Fitting a nanobody to a ketosteroid isomerase-like protein

How can one binder cover oily, aromatic side chains while also satisfying the charged groups beside them, which are costly to take out of water? This site on a ketosteroid isomerase-like protein from Solirubrobacter poses that problem for a nanobody. All structures and outcomes here are computed, so a prediction rather than an assay decides each verdict.

Target: MDLHPAMAGHLHAVTQDAHALRDVWATDGVLEFPYATADMTARIEGVDALVAYFDGARRWGDWTFTLVDEVQDEARRLIVAEIHAEAVWVETGRPYVQDYVIWMRLDEAGRIRSWREYWDKARV

Starting nanobody: QVQLQESGGGLVQAGGSLRLSCKASGITFSYYIMTWYRQAPGKERELVALIPSSGTIYTVDSVKGRFTISRDNVQNTVYLEMNNLKPEDTAVYYCNAERGFGAPGYWGQGTQVTVSS

The two are predicted to dock like this:
């Protein structure tokens, strides 16, 4: 079972080359963390901000993303996915394990317009 | 424990300049995205500028050309150089440090900037 191409493109960009976000995202696209508490970034607006935000996030390596399940609603251009992620901290080699729920909406050109990312703070 | 300490705020006349500093301890600073936010009375906190470890800068349009973010990874300090200040820049300015990718971040206590007309 394969990730939706836009979702795979985003995950590749944020783990390998943040500038590739411009190939997958709408210029005015918005990324949100709905479970963010007051001590976290909750919202990033625009692809320029996304590129800058993720360009420094390369402290984890050896990422694997496994699609657990997904639902697509073509009429609403909506994809909802459960993704299991594994990585290591580059400095120490310690494992990092996370399970995400992603609520992604695309524009008419198939670029990401909205990405809502739910994650488990206790695992960080 | 992680601590972020802002300094450099104060009262300044319109057209003036201030340099904010935020010193971090308790983290491996070079791994963190450093961001300045501000919050004016009765308004929501807004991003002003960010600088990741790579040094790629993002600055919001309302302060572009007037504010410059920078970092010193040896001194574990992020700066916000604010020039040509306007009354609408009046706010509490907060330093934020996070590793990105949904990981929790850390906040400083804020420093007040007041720009008089």
């Amino acid at each position: 079972m394969d990730l939706h191409p836009a979702m795979a493109g985003h995950l590749h960009a944020v783990t390998q080359d943040a500038h590739a976000l411009r190939d997958v995202w709408a210029t005015d696209g918005v990324l949100e963390f709905p479970y963010a508490t007051a001590d976290m970034t909750a919202r990033i607006e625009g692809v320029d901000a996304l590129v800058a935000y993720f360009d420094g996030a390369r402290r984890w390596g050896d990422w694997t993303f496994t699609l657990v399940d997904e639902v697509q609603d073509e009429a609403r251009r909506l994809i909802v996915a459960e993704i299991h992620a594994e990585a290591v901290w580059v400095e120490t080699g310690r494992p990092y394990v996370q399970d995400y729920v992603i609520w992604m909406r695309l524009d008419e050109a198939g670029r990401i317009r909205s990405w809502r990312e739910y994650w488990d703070k206790a695992r960080v | 424990q992680v601590q972020l300490q802002e300094s450099g705020g104060g009262l300044v006349q319109a057209g003036g300049s201030l340099r904010l500093s935020c010193k971090a301890s308790g983290i491996t600073f070079s791994y963190y995205i450093m961001t300045w936010y501000r919050q004016a009375p009765g308004k929501e906190r807004e991003l002003v500028a960010l600088i990741p470890s790579s040094g790629t800068i993002y600055t919001v349009d309302s302060v572009k050309g007037r504010f410059t973010i920078s970092r010193d990874n040896v001194q574990n300090t992020v700066y916000l150089e604010m020039n040509n200040l306007k009354p609408e820049d009046t706010a509490v300015y907060y330093c934020n440090a996070e590793r990105g990718f949904g990981a929790p971040g850390y906040w400083g206590q804020g420093t007040q900037v007041t720009v008089s007309s």

Numbering runs sequentially along each chain, not by an antibody scheme. Each round alters the current lead, initially the starting nanobody, in its binding loops CDR1, CDR2 or CDR3.

Problem 1. Does the variant with asparagine in place of Thr56 outperform the current lead?

Solution. No, it is predicted to underperform. This CDR2 threonine rests against target Ala52 and Asp55 and hydrogen-bonds to the latter. Asparagine is also polar, but the variant cannot be placed reliably, so the cause is unclear.

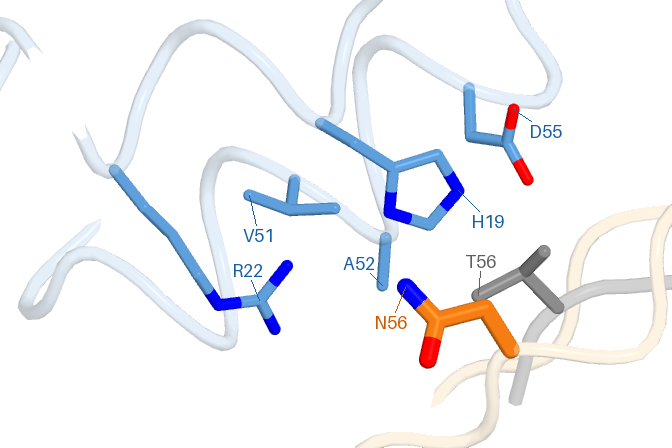
Asparagine (orange) in place of Thr56 (gray), near target Ala52 and Asp55 (blue). Here and below, any dashes link polar atoms that lie close in one sampled model; the text follows the consensus of the predictions, so the two can differ.

Problem 2. Does glutamine in place of Glu98 strengthen, weaken or preserve binding?

Solution. It weakens binding, by this prediction. Glu98, in CDR3, hydrogen-bonds to target Thr41 and Tyr53. Glutamine has nearly the same shape yet yields no dependable complex, suggesting that the charge or the paired acceptor oxygens matter.

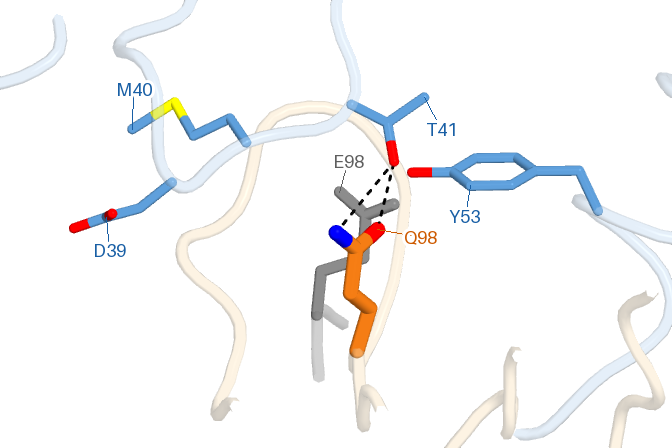
Glutamine in place of Glu98, near target Thr41 and Tyr53.

Problem 3. Are arginine in place of Gly102 and valine in place of Ala103 together an upgrade?

Solution. Yes, a predicted upgrade, and both are kept. The old CDR3 residues only graze target Trp119 and Val124. Arginine lies against target Tyr100 and Trp119 and forms a salt bridge with Glu117, while valine meets target Arg59. The larger side chains plausibly fill unused space, though neither can be credited alone.

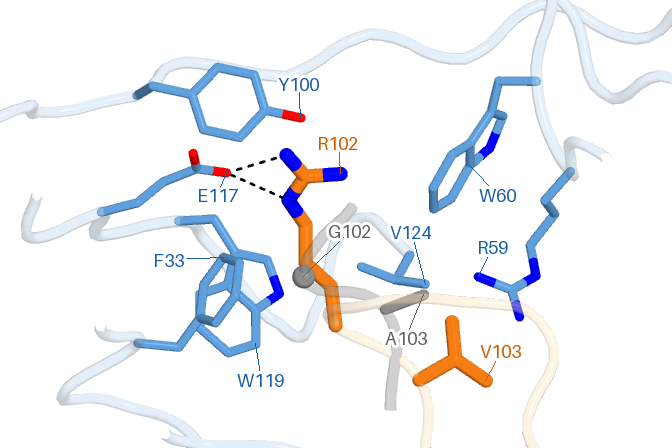
Arginine in place of Gly102 and valine in place of Ala103, near target Arg59, Tyr100, Glu117 and Trp119.

Problem 4. True or false: leucine in place of Glu98, with isoleucine in place of Pro104, would favor binding.

Solution. False; predicted binding is far worse. Leucine cannot make glutamate's hydrogen bonds, and CDR3 also loses a rigid proline seated on target Asp39 and Met40. No trustworthy arrangement emerges, and either substitution could be responsible.

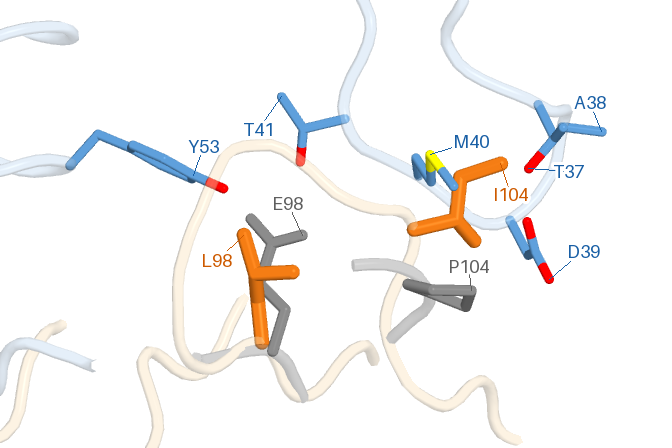
Leucine in place of Glu98 and isoleucine in place of Pro104, laid onto the earlier pose near target Asp39, Met40, Thr41 and Tyr53.

Problem 5. If the current lead acquires isoleucine in place of Gly100, which way does binding move?

Solution. Downward, as modelled. This CDR3 glycine hardly reaches target Tyr53, whereas isoleucine contacts Tyr53, Phe54, Ala57 and Trp60. However, binder Phe101 loses its contact with target Phe54, so the added bulk may displace its neighbor.

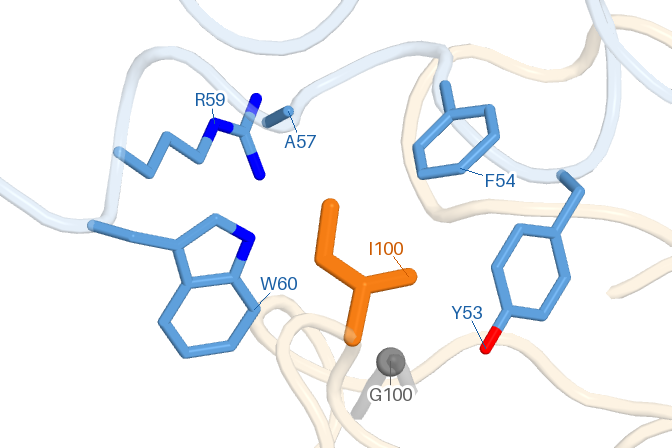
Isoleucine in place of Gly100, near target Tyr53, Phe54, Ala57 and Trp60.

Problem 6. Does the variant with glycine in place of Pro52 outperform the current lead?

Solution. Yes, it is predicted to outperform, and it becomes the current lead. Proline sits against target Ala52 and Asp55, which glycine only brushes. The contacts do not explain the gain; perhaps CDR2 settles more easily without the ring.

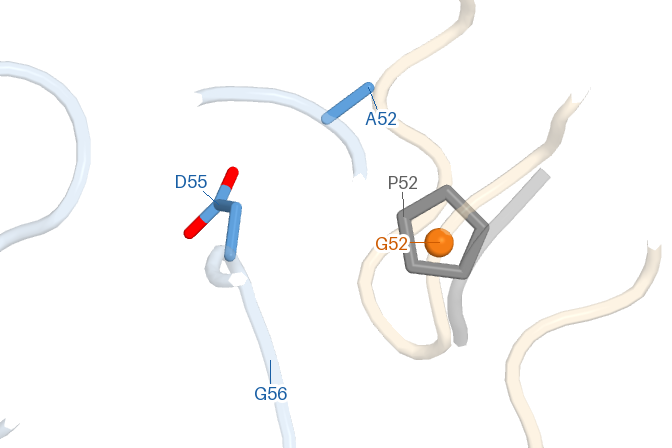
Glycine in place of Pro52, near target Ala52, Asp55 and Gly56.

Problem 7. Do histidine in place of Arg99 and aspartate in place of Gly105 strengthen, weaken or preserve binding?

Solution. They weaken it, by the computed estimate. Histidine contacts target Arg58 and Arg59 but lacks arginine's salt bridge to Glu91. Aspartate keeps CDR3's backbone hydrogen bond to target Asp39 while bringing a like charge near it. Either change may hurt, despite a new contact between binder Val103 and target Val124.

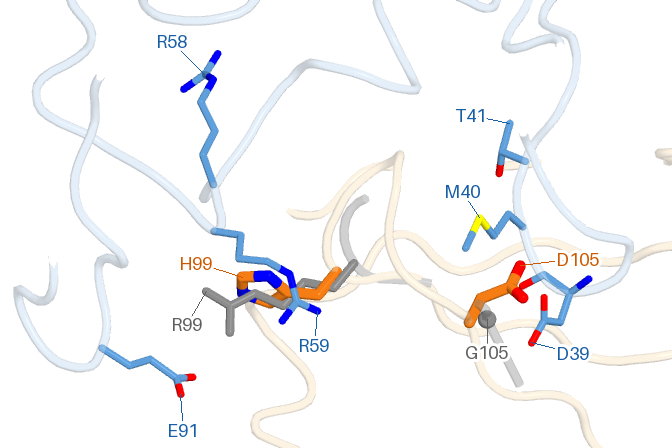
Histidine in place of Arg99 and aspartate in place of Gly105, near target Asp39, Arg58, Arg59 and Glu91.

Problem 8. Is phenylalanine in place of Tyr58 an upgrade?

Solution. No, the prediction is a sideways move, so tyrosine stays. Either ring in this CDR2 position leans on target Asp48 and Ala49, which suggests that the hydroxyl adds little.

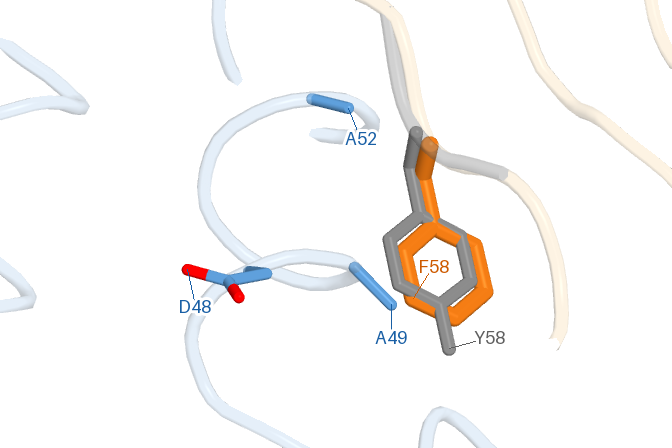
Phenylalanine in place of Tyr58, near target Asp48 and Ala49.

Problem 9. True or false: methionine in place of Gly52 would favor binding.

Solution. False; it is expected to disfavor binding greatly. Glycine skims target Ala52 and Asp55, while the methionine variant finds no convincing fit. There may be too little room for a long side chain between CDR2 and the target.

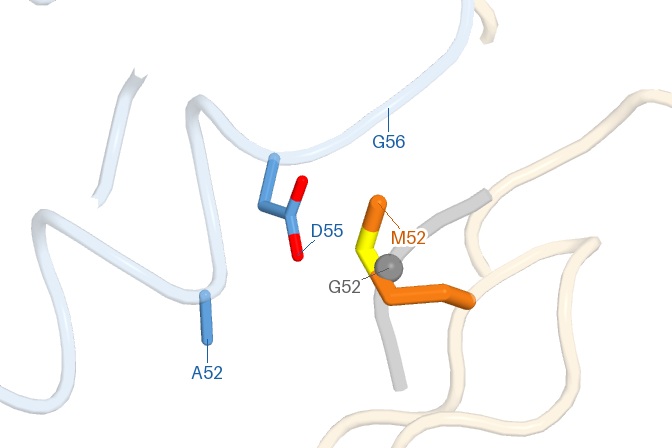
Methionine in place of Gly52, near target Ala52, Asp55 and Gly56.

Problem 10. With proline in place of Phe101, which way does binding move?

Solution. Sharply upward, as modelled, and proline is carried forward. It retains the contacts with target Phe33, Tyr53 and Phe54, while the backbone hydrogen bond to Tyr53 shifts from this position to binder Gly100. Binder Arg102 gains contact with target Phe33 but loses a hydrogen bond to Tyr100. Proline may stiffen CDR3 in a suitable shape while still offering these rings a nonpolar surface.

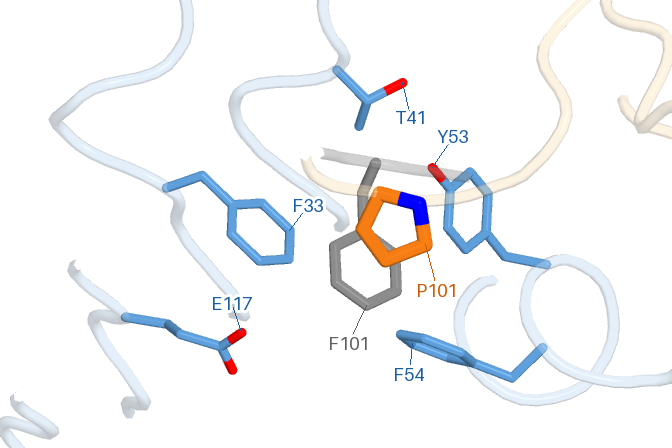
Proline in place of Phe101, near target Phe33, Tyr53 and Phe54.

Problem 11. Does the variant with tryptophan in place of Glu98 outperform the current lead?

Solution. No, it is predicted to underperform by a wide margin. Tryptophan lies against target Asp39 and Met40, giving up the hydrogen bonds to Thr41 and Tyr53. Bulk apparently cannot replace those polar links.

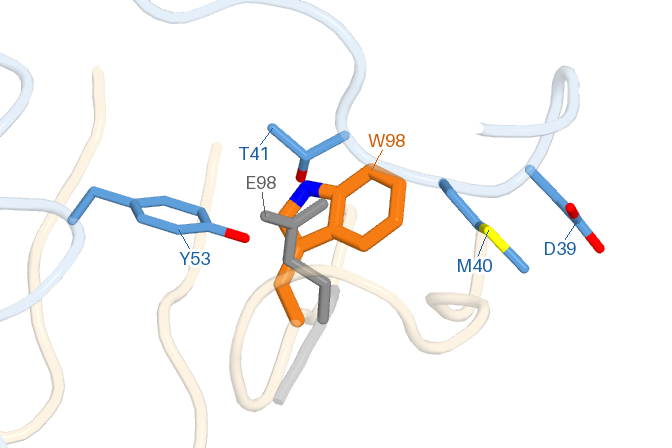
Tryptophan in place of Glu98, near target Asp39, Met40, Thr41 and Tyr53.

Problem 12. Do asparagine in place of Gly52 and phenylalanine in place of Val103 strengthen, weaken or preserve binding?

Solution. They weaken it greatly, by this prediction. Asparagine hydrogen-bonds to the target backbone at Ala52 and Asp55. Phenylalanine keeps target Arg59 but trades Trp60 for Trp89 and Val124. Meanwhile binder Tyr31, Ser54 and Arg99 each lose an interaction, so one or both larger residues may shift the loops.

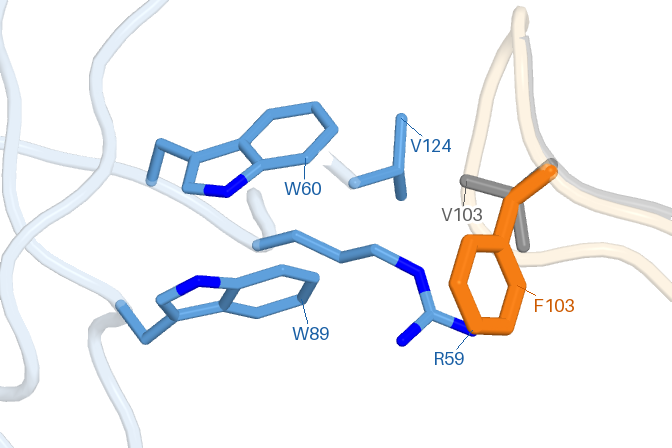
Phenylalanine in place of Val103, near target Arg59, Trp60, Trp89 and Val124.

Problem 13. Is asparagine in place of Ile33 an upgrade?

Solution. No, it is a sideways move in predicted binding, and isoleucine stays. This CDR1 position exchanges nonpolar contact with target Tyr53 for a hydrogen bond to its backbone. Binder Glu98 and Arg99 also gain hydrogen bonds, but the gains and the loss seem to cancel.

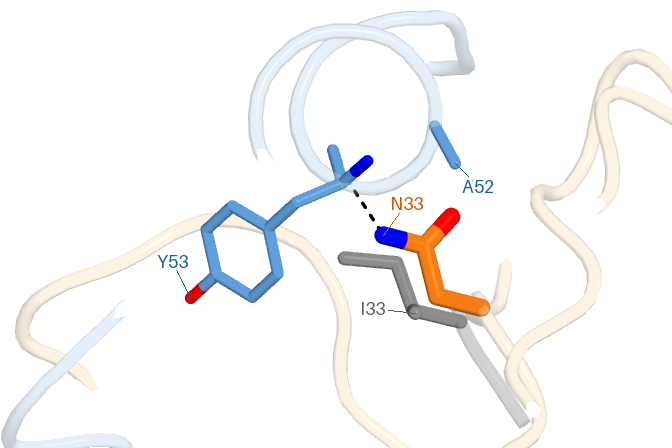
Asparagine in place of Ile33, near target Ala52 and Tyr53.

Problem 14. True or false: glutamate in place of Ser53, with proline in place of Gly100, would favor binding.

Solution. False; computed binding falls steeply. In CDR2, glutamate keeps serine's hydrogen bond to the backbone of target Ala57 and adds contact with Gly56. Proline, which has no amide hydrogen, touches target Tyr53 without glycine's backbone bond to it. Binder Pro101 also loses target Tyr53, and binder Tyr31 loses target Ala57. A distorted CDR3 is plausible, but this round cannot separate the substitutions.

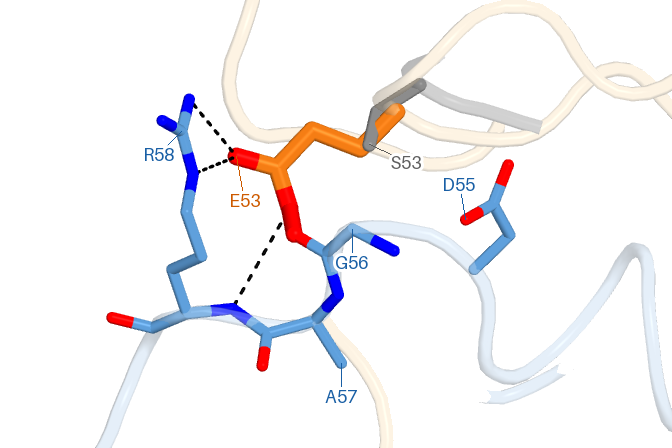
Glutamate in place of Ser53, near target Gly56 and Ala57.

Problem 15. If the current lead acquires alanine in place of Ser54, which way does binding move?

Solution. Probably nowhere; the prediction stays about flat, and serine remains. Alanine still touches target Asp55 and bonds to it backbone to backbone, so this CDR2 hydroxyl appears dispensable.

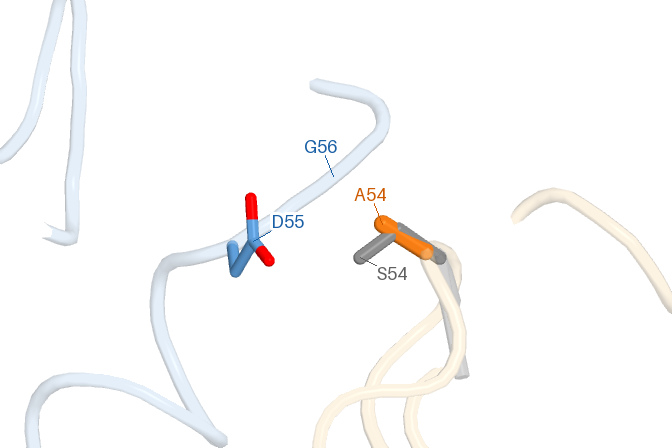
Alanine in place of Ser54, near target Asp55 and Gly56.

The best design carries Gly52, Pro101, Arg102 and Val103. It is predicted to bind far better than the starting nanobody, and its interface is modelled with confidence.

Final nanobody: QVQLQESGGGLVQAGGSLRLSCKASGITFSYYIMTWYRQAPGKERELVALIGSSGTIYTVDSVKGRFTISRDNVQNTVYLEMNNLKPEDTAVYYCNAERGPRVPGYWGQGTQVTVSS

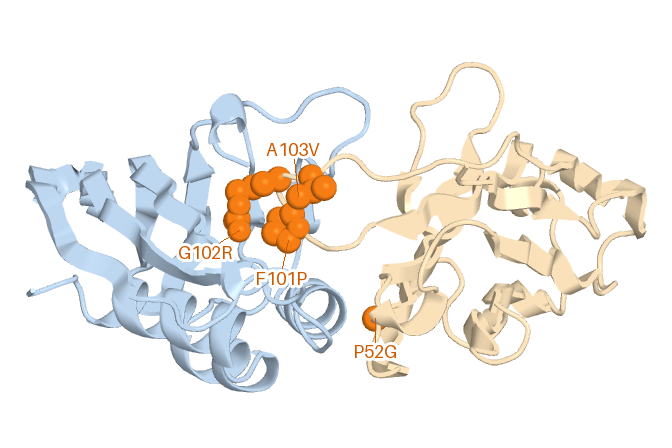
The final complex, with the target pale blue, the binder pale orange and side chains that differ from the start as orange spheres.

What does this target want? The predictions favor a CDR3 with glutamate at 98 bonding to target Thr41 and Tyr53, glycine at 100, and proline at 101 against the target's aromatic rings. Paired substitutions also support, less directly, arginines at 99 and 102 reaching target Glu91 and Glu117, valine at 103, and proline and glycine at 104 and 105 beside target Asp39.

In CDR2 they favor glycine at 52 and threonine at 56, next to target Asp55. The binder tolerates tyrosine or phenylalanine at 58, serine or alanine at 54, and isoleucine or asparagine at 33 in CDR1. The predictions argue against replacing binder Glu98, adding bulk at binder positions 52 or 100, and assuming that more contacts make a better design.